# Reading a nanobody interface on a helical target, one variant at a time

Target, a plasmid stabilization protein from Desulfovibrio (possibly one domain of it): MKVVWTEAADTDRERIVLFIAADNPHAAIELDALFTAAADSLAALPFRGRIGRVAGTRELVVHKNYILVYGHDALRATLYIKAVVHAALQYPPESVAPDRP
Starting nanobody: QVQLVESGGGLVQAGGSLRLSCAASGSISSFYASGWYRQAPGKQRELVAAILKSGIRIYADSVKGRFTISRDNAKNTVYLQMNSLKPGDTAVYYCNLIQLGLAGMLEYWGQGTQVTVSS

Computed backbone of the complex, before any changes:
């Protein structure tokens, strides 16, 4: 099972990490390590996350405040990390543009 | 298991440049992050710069625009290019490497290298 981060998820990840790093760089590093470890765990446990708010996705709580949104492509034996979202925020965003994967 | 060897420190005049290197050897199977911390006398150790497996680079505000972190994955070596040095940059600089092991993060530290910036 392969785990792939989409461009959108990488952008979410970087934005979150840099936002936290402005006040607490070490906490930002630790959080990104948790994102990495959680995503990698899905290779062995693809149904670990709850059924997601968007059809065809699942959601894995990584930290009390953050969720990985992912989809499983069984035909390609691949899990796609589609977004990293703050647990309290609306997902998908209200006026979702077609440029979000 | 993992040994870190720092080099490139020394004495430099304000406005000058130094390039720090940190070569890692040993069992590096699950690399996650590498970086530089510094500690001046009477102060707490602070993060200077880090480079994550994801490619994200983090810099302390005090060094943004002056310092650049980079990594050569083939050599397991991380570099800190320090330009426009100020006396306030005087500190012992420590290399750090983080791996993700079975029991969580495994953190390794170098012995430190002195950087002294004279006015």
């Amino acid at each position: 099972m392969k785990v792939v981060w989409t461009e959108a998820a990488d952008t979410d990840r970087e934005r979150i990490v840099l936002f936290i790093a402005a006040d607490n760089p070490h906490a930002a590093i630790e959080l990104d390590a948790l994102f990495t470890a959680a995503a990698d765990s899905l290779a062995a446990l693809p149904f670990r996350g709850r059924i997601g708010r968007v059809a065809g996705t699942r959601e894995l709580v990584v930290h009390k405040n953050y969720i990985l949104v992912y989809g499983h492509d069984a035909l390609r034996a691949t899990l796609y990390i589609k977004a990293v979202v703050h647990a309290a925020l609306q997902y998908p965003p209200e006026s979702v543009a077609p440029d979000r994967p | 298991q993992v040994q870190l060897v720092e080099s490139g420190g020394g004495l430099v005049q304000a406005g000058g440049s130094l390039r720090l290197s940190c070569a890692a050897s040993g069992s590096i199977s699950s690399f996650y992050a590498s970086g530089w911390y510094r500690q001046a006398p009477g102060k707490q150790r602070e993060l200077v710069a880090a480079i994550l497996k994801s490619g994200i680079r983090i810099y302390a505000d005090s060094v943004k625009g002056r310092f650049t972190i980079s990594r050569d994955n083939a050599k397991n070596t991380v570099y800190l290019q320090m330009n426009s040095l100020k006396p306030g940059d005087t500190a012992v600089y420590y290399c750090n490497l983080i791996q993700l092991g079975l029991a969580g993060m495994l953190e390794y530290w170098g012995q430190g290298t002195q950087v002294t910036v004279s006015s």

Numbering is sequential along each chain, so the nanobody positions don't follow an antibody scheme.

## The site

The starting nanobody sits on helical parts of the target. Its CDR2 does much of the work: Ala50 and Leu52 pack on the target's Ile29, Leu52 also reaches Asp32, Ser54 touches Arg13, Ile56 covers Arg13, Glu14, Val17 and Leu18, and Ile58 rests on Ala21. Around that strip, Tyr32 in CDR1 packs on Ala33 and Thr36, Met105 in CDR3 packs on Glu30 and Ala33, and two framework residues join in, Tyr37 with a hydrogen bond to His26 and Leu47 against Pro25.

Both the structures and the effects described here are computed at the modelled interface, not measured. Whether any of these designs really binds is unknown. "The template" means the best design so far, and each variant is compared with it.

## CDR1, CDR2 and CDR3 around Ile29

The first variant carries Y32K/I58W. It is a poorer predicted binder, so the template stays as it is. Lys32 keeps the packing on the target's Ala33 but loses Thr36, while Trp58 touches more than Ile58 did, adding Leu18 and Pro25 to Ala21. More contact at 58 therefore doesn't rescue the pair. One plausible cost is swapping an aromatic ring for a flexible charged chain at 32, though the two substitutions aren't separated here.

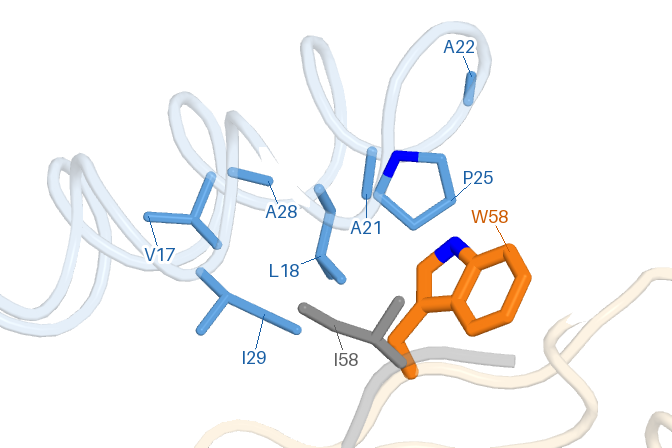
Close-up of I58W, with the old side chain in gray, the new one in orange and target residues including Leu18, Ala21 and Pro25 in blue. Only one of the repeated predictions is pictured each time, with dashes for its possible hydrogen bonds; the text goes by what most predictions agree on, which may be fewer bonds.

Next comes L52Q/I98Y. Predicted binding is far stronger, and both substitutions are carried into the template. Leu52 only packs on the target's Ile29 and Asp32; Gln52 keeps that packing and adds hydrogen bonds to the backbone of Ile29 and to Asp32. At 98, an isoleucine that makes only glancing contact with Ile29 becomes a tyrosine that packs on Ile29 and Glu30 and hydrogen-bonds to His26. The binder's Tyr32 also gains a hydrogen bond to Asp40. The likely theme is polar groups meeting polar partners without giving up packing, but the gain belongs to the pair.

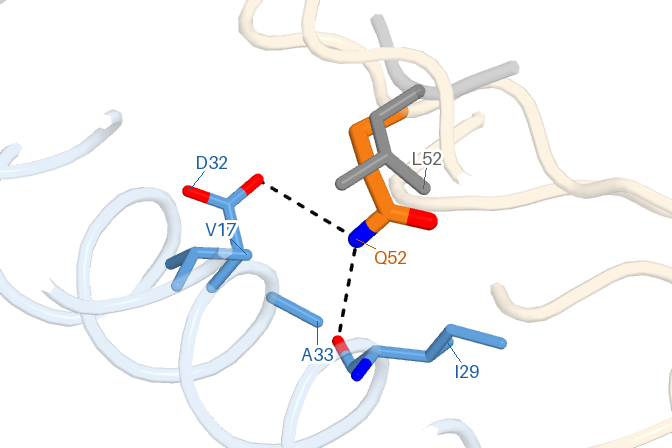
Close-up of L52Q beside the target's Val17, Ile29, Asp32 and Ala33.

## The CDR2 strip, positions 50 to 58

A33I/I56L is computed to be strongly unfavorable, and the template is unchanged. In the template, Ala33 of the binder merely grazes the target's Ile29, while Ile56 packs on Arg13, Glu14 and Val17. The model finds no reliable placement for either new side chain. Leucine is as greasy as isoleucine but differently branched, so shape may matter at 56; the bulkier residue at 33 could equally be at fault.

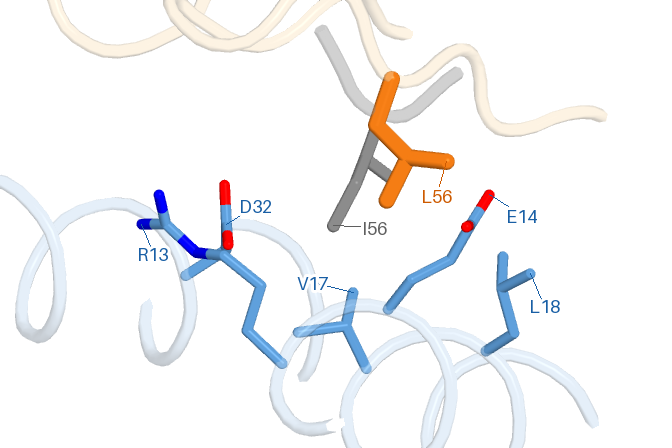
Close-up of I56L, laid onto the earlier design's pose, near the target's Arg13, Glu14, Val17, Leu18 and Asp32.

The variant A50R/K53H/I56F is also a far poorer predicted binder, and it is set aside. Three template contacts are at stake: Ala50 on the target's Ile29, Lys53 on Thr36 with a salt bridge to Asp40, and Ile56 on its usual trio. None of the replacements settles into a trustworthy position. Placing a large, charged arginine where a small alanine meets Ile29 is a likely problem, but the variant can't apportion the loss.

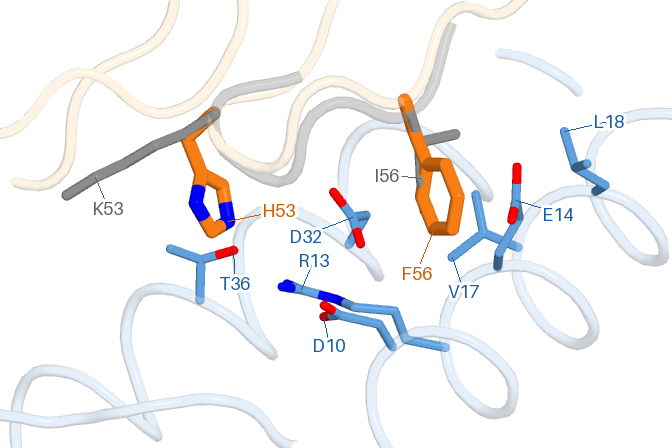
Close-up of I56F and K53H, laid onto the earlier design's pose, with target residues including Arg13, Glu14, Val17 and Thr36.

With S54N/E107H, predicted binding is much weaker and the template stands. Ser54 packs on the target's Arg13 and hydrogen-bonds to Asp32, whereas Glu107 only skims His26. The modelled pose is uncertain at both new residues. Asparagine is polar like serine but larger, so crowding at 54 is a possible reason, with the change at 107 not excluded.

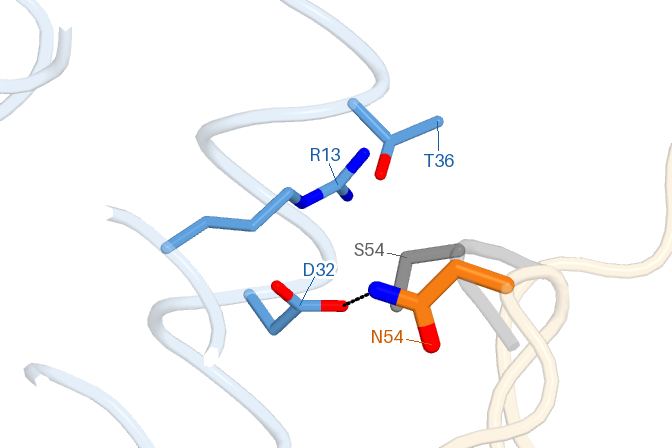
Close-up of S54N near the target's Arg13, Asp32 and Thr36.

I58S is a single substitution, and it is predicted to be highly deleterious; Ile58 stays. In the template that isoleucine packs on the target's Ala21, and the serine has no dependable placement. Because nothing else changes, the loss can be assigned to this position. Serine is smaller and more polar, which probably suits a nonpolar contact poorly.

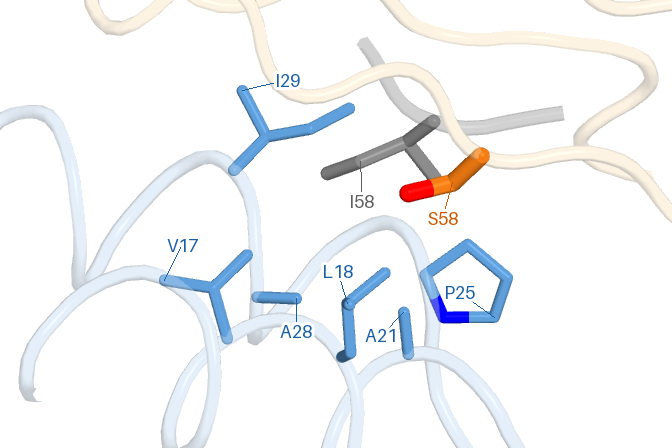
Close-up of I58S, with target residues including Leu18, Ala21, Pro25 and Ile29.

## Lys53 and Tyr98

K53T/Y98L is a far poorer predicted binder, so neither substitution is kept. Thr53 loses the salt bridge to the target's Asp40 and has only faint contact with Thr36. Leu98 keeps Glu30 but gives up Ile29 and the hydrogen bond to His26, and Ser54 no longer packs on Arg13. Losing a positive charge opposite an aspartate is a reasonable suspect, although this variant alone can't single it out.

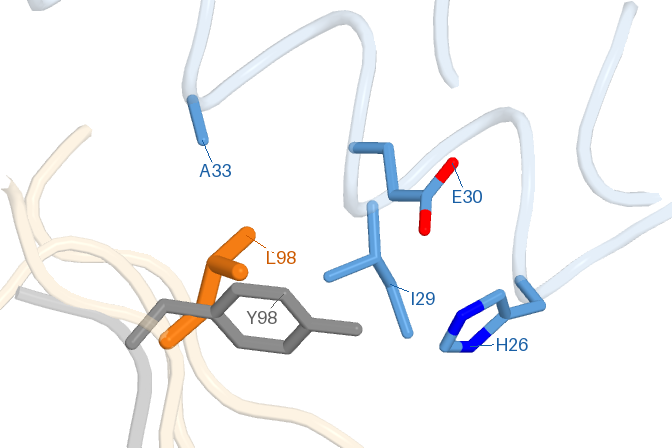
Close-up of Y98L from the double variant, near the target's His26, Ile29, Glu30 and Ala33.

Y98L by itself is predicted to be about neutral, and the template keeps Tyr98. The leucine shows the same contact pattern as before: packing on Glu30 remains, while Ile29 and the His26 hydrogen bond go. So those two contacts seem to add little to the prediction. Set beside the previous variant, this points to K53T, alone or in combination with Y98L, as the source of the large loss there.

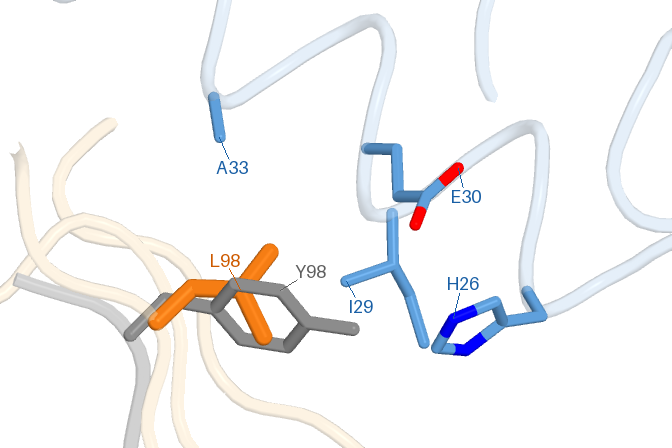
Close-up of Y98L as a single substitution, near the target's His26, Ile29, Glu30 and Ala33.

## CDR1 and CDR2 together

A33M/S54I/I56N is computed to be very unfavorable, and the template doesn't change. All three new side chains lack a reliable position, putting at risk Ser54's contacts with the target's Arg13 and Asp32 and Ile56's packing on Arg13, Glu14 and Val17. The polarity is reversed at two neighbouring sites, greasy where serine bonds to an aspartate and polar where isoleucine packs. That mismatch may explain much of the result, but the shares are unknown.

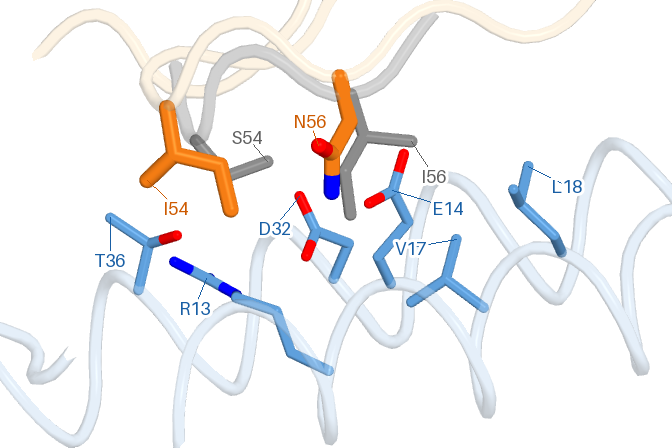
Close-up of I56N and S54I, laid onto the earlier design's pose, with target residues including Arg13, Glu14, Val17 and Asp32.

Y32H/S54Q/I58K gives much weaker predicted binding and is dropped. Tyr32 in the template packs on the target's Ala33, Thr36 and Ala37 and hydrogen-bonds to Asp40; Ser54 and Ile58 hold their familiar partners. The model places none of the three replacements with confidence. A charged lysine in place of the isoleucine facing Ala21 is one likely cost, in line with the poor showing of serine there.

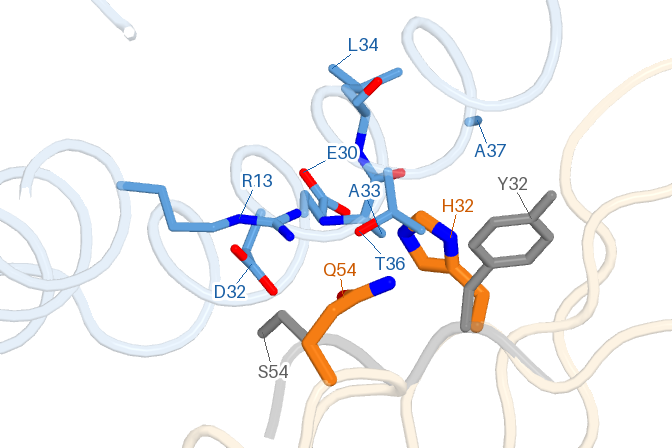
Close-up of Y32H and S54Q, laid onto the earlier design's pose, with target residues including Arg13, Asp32, Ala33 and Thr36.

S54D/I56A/I58V is again a far poorer predicted binder, leaving the template intact. No new side chain has a dependable pose. Alanine and valine remain nonpolar but are smaller than isoleucine, so lost packing against Val17 and Ala21 of the target is a fair inference. How much S54D adds can't be told.

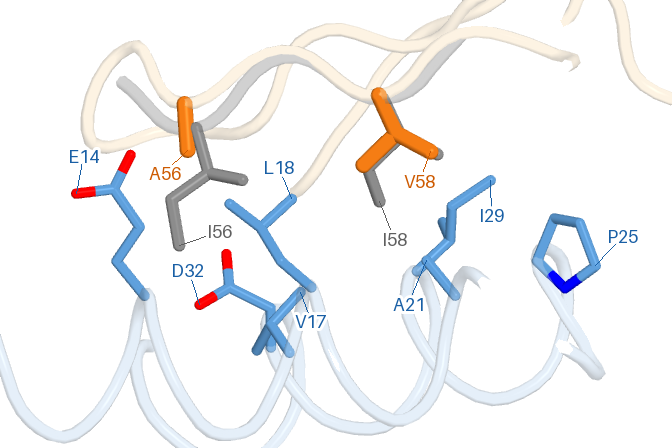
Close-up of I56A and I58V, laid onto the earlier design's pose, with target residues including Glu14, Val17, Leu18 and Ala21.

## The CDR3 loop past Tyr98

G101T is a better predicted binder, and Thr101 joins the template. Position 101 has no steady contact with the target before or after. Instead, neighbouring Leu100 now packs on Leu34, even as the model drops Tyr32's hydrogen bond to Asp40, Lys53's packing on Thr36 and Tyr98's hydrogen bond to His26. Threonine is less flexible than glycine, so it may help hold the loop; the contacts alone don't settle it.

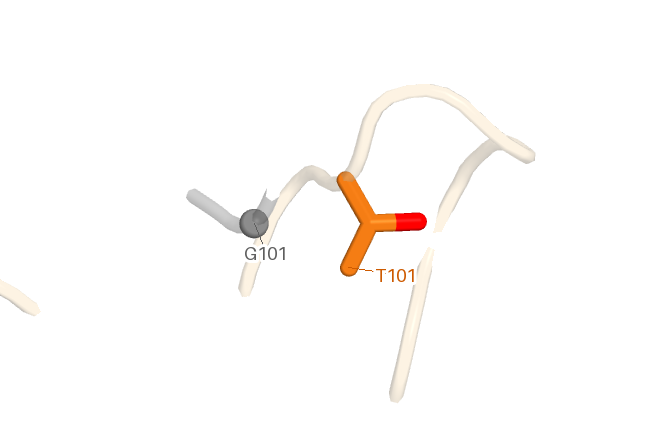
Close-up of G101T, with no target residue near enough to be drawn.

L100R/E107D is predicted to be deleterious, so Leu100 and Glu107 remain. Leu100 packs on the target's Leu34, while Arg100 makes only weak contact with Leu34 and Ala37. Residue 107 has no steady contact either way. A charged chain in place of a nonpolar one beside leucine and alanine is the likelier cause, though the pair isn't split.

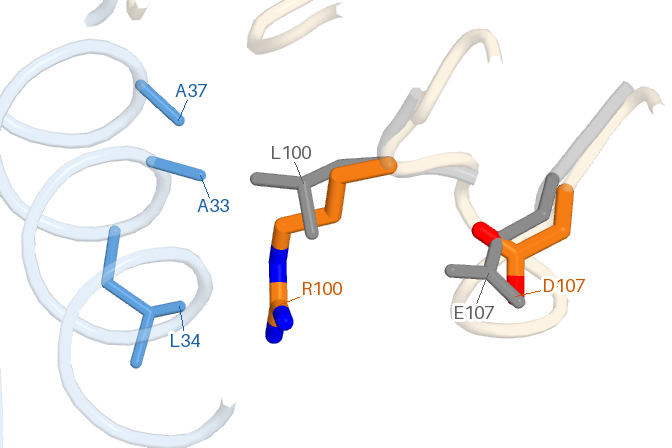
Close-up of L100R and E107D near the target's Ala33, Leu34 and Ala37.

## Ile56, the loop edges and Gln52

I56V, on its own, is computed to be strongly unfavorable, and Ile56 stays. In the current template the isoleucine packs on the target's Arg13, Glu14, Val17 and Leu18; valine keeps only Glu14 and Val17. The substitution removes a single methylene group, so the prediction appears very sensitive to how well this side chain fills its place.

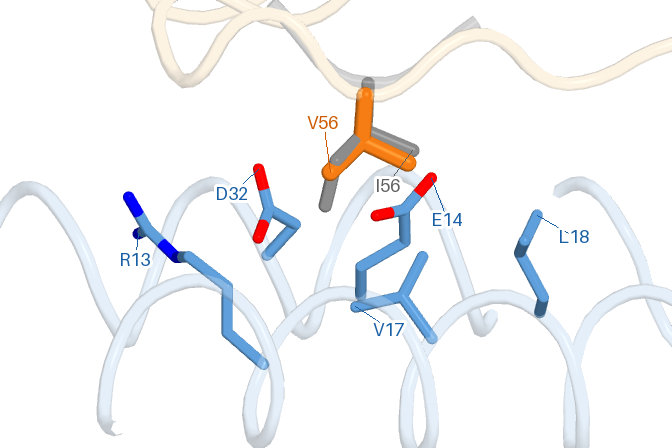
Close-up of I56V near the target's Arg13, Glu14, Val17, Leu18 and Asp32.

F31T/R57I/M105S is predicted to be beneficial, and all three substitutions enter the template. The contacts don't explain why. Residue 31 has no steady contact before or after, residue 57 only brushes Leu18 in both cases, and Ser105 loses Met105's packing on the target's Glu30. Ser54 also stops packing on Arg13. What can be said is that the methionine's contact is dispensable in this combination.

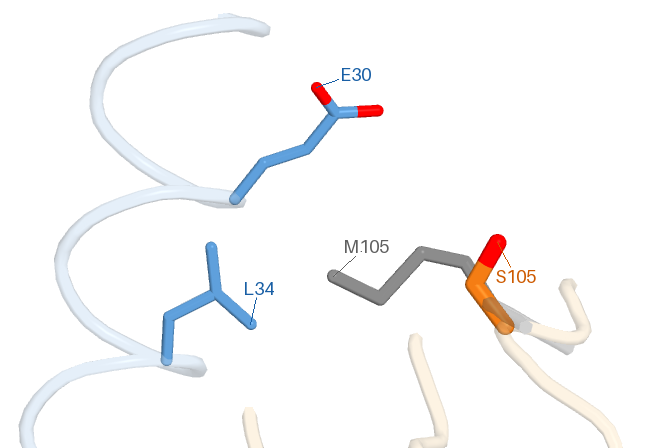
Close-up of M105S near the target's Glu30 and Leu34.

Y32F/Q52Y is a far poorer predicted binder, and the template is retained. Tyr32 packs on the target's Ala33, Thr36 and Ala37, while Gln52 packs on Ile29 and Asp32 and hydrogen-bonds to Asp32 and the Ile29 backbone. Neither replacement has a reliable pose. Losing the glutamine's amide is a probable factor, but Y32F, which removes a hydroxyl, may contribute.

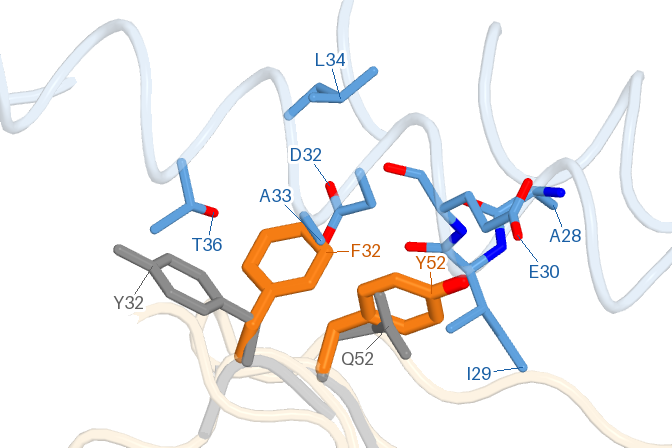
Close-up of Q52Y and Y32F, laid onto the earlier design's pose, with target residues including Ile29, Asp32, Ala33 and Thr36.

## What this target wants from a binder

The best design overall is the template that carries F31T, L52Q, R57I, I98Y, G101T and M105S. It is a far better predicted binder than the starting nanobody, and its modelled interface is confident.

Final nanobody: QVQLVESGGGLVQAGGSLRLSCAASGSISSTYASGWYRQAPGKQRELVAAIQKSGIIIYADSVKGRFTISRDNAKNTVYLQMNSLKPGDTAVYYCNLYQLTLAGSLEYWGQGTQVTVSS

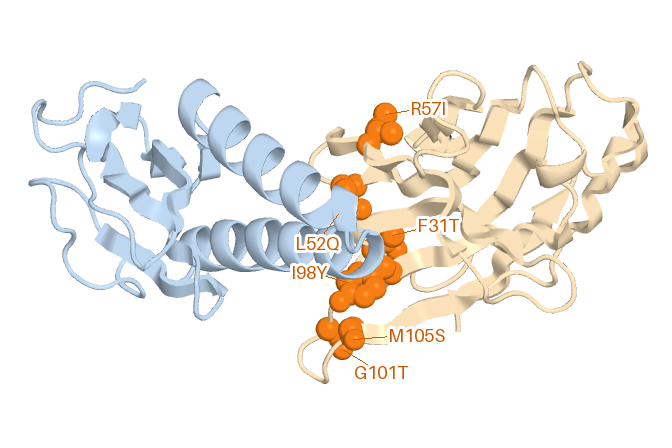
The whole final complex, target in pale blue and binder in pale orange, with the side chains that differ from the start as orange spheres.

The predictions favor a nonpolar CDR2 strip with a precise fit. Isoleucine at 56, against the target's Arg13, Glu14 and Val17, is the clearest case: even valine alone is costly, and no other replacement there does well in combination. Isoleucine at 58, on Ala21, is next; serine alone is heavily penalized, and variants with tryptophan, lysine or valine also fall short.

Between these and CDR1, the target's Asp32 favors polar partners. Gln52 bonds to it and to the Ile29 backbone, and Ser54 bonds to it too. Every variant that changes Ser54 fares far worse, but always with other substitutions alongside, so serine is a sensible default, not a proven need. The same caution covers Tyr32 over Ala33, Thr36 and Ala37, small Ala50 on Ile29, and a positive charge at 53, which can face Asp40 but isn't among the final model's main contacts.

In CDR3, the predictions favor a nonpolar residue at 100 beside Ala33 and Leu34, and they tolerate either tyrosine or leucine at 98. Positions 31, 57, 101 and 105 touch the target little or not at all in the final model, yet changes there accompany gains, so they are worth exploring. The things to avoid are charge or polarity on the Ile56 and Ile58 strip, trimming those side chains, and judging a substitution only by how many residues it touches.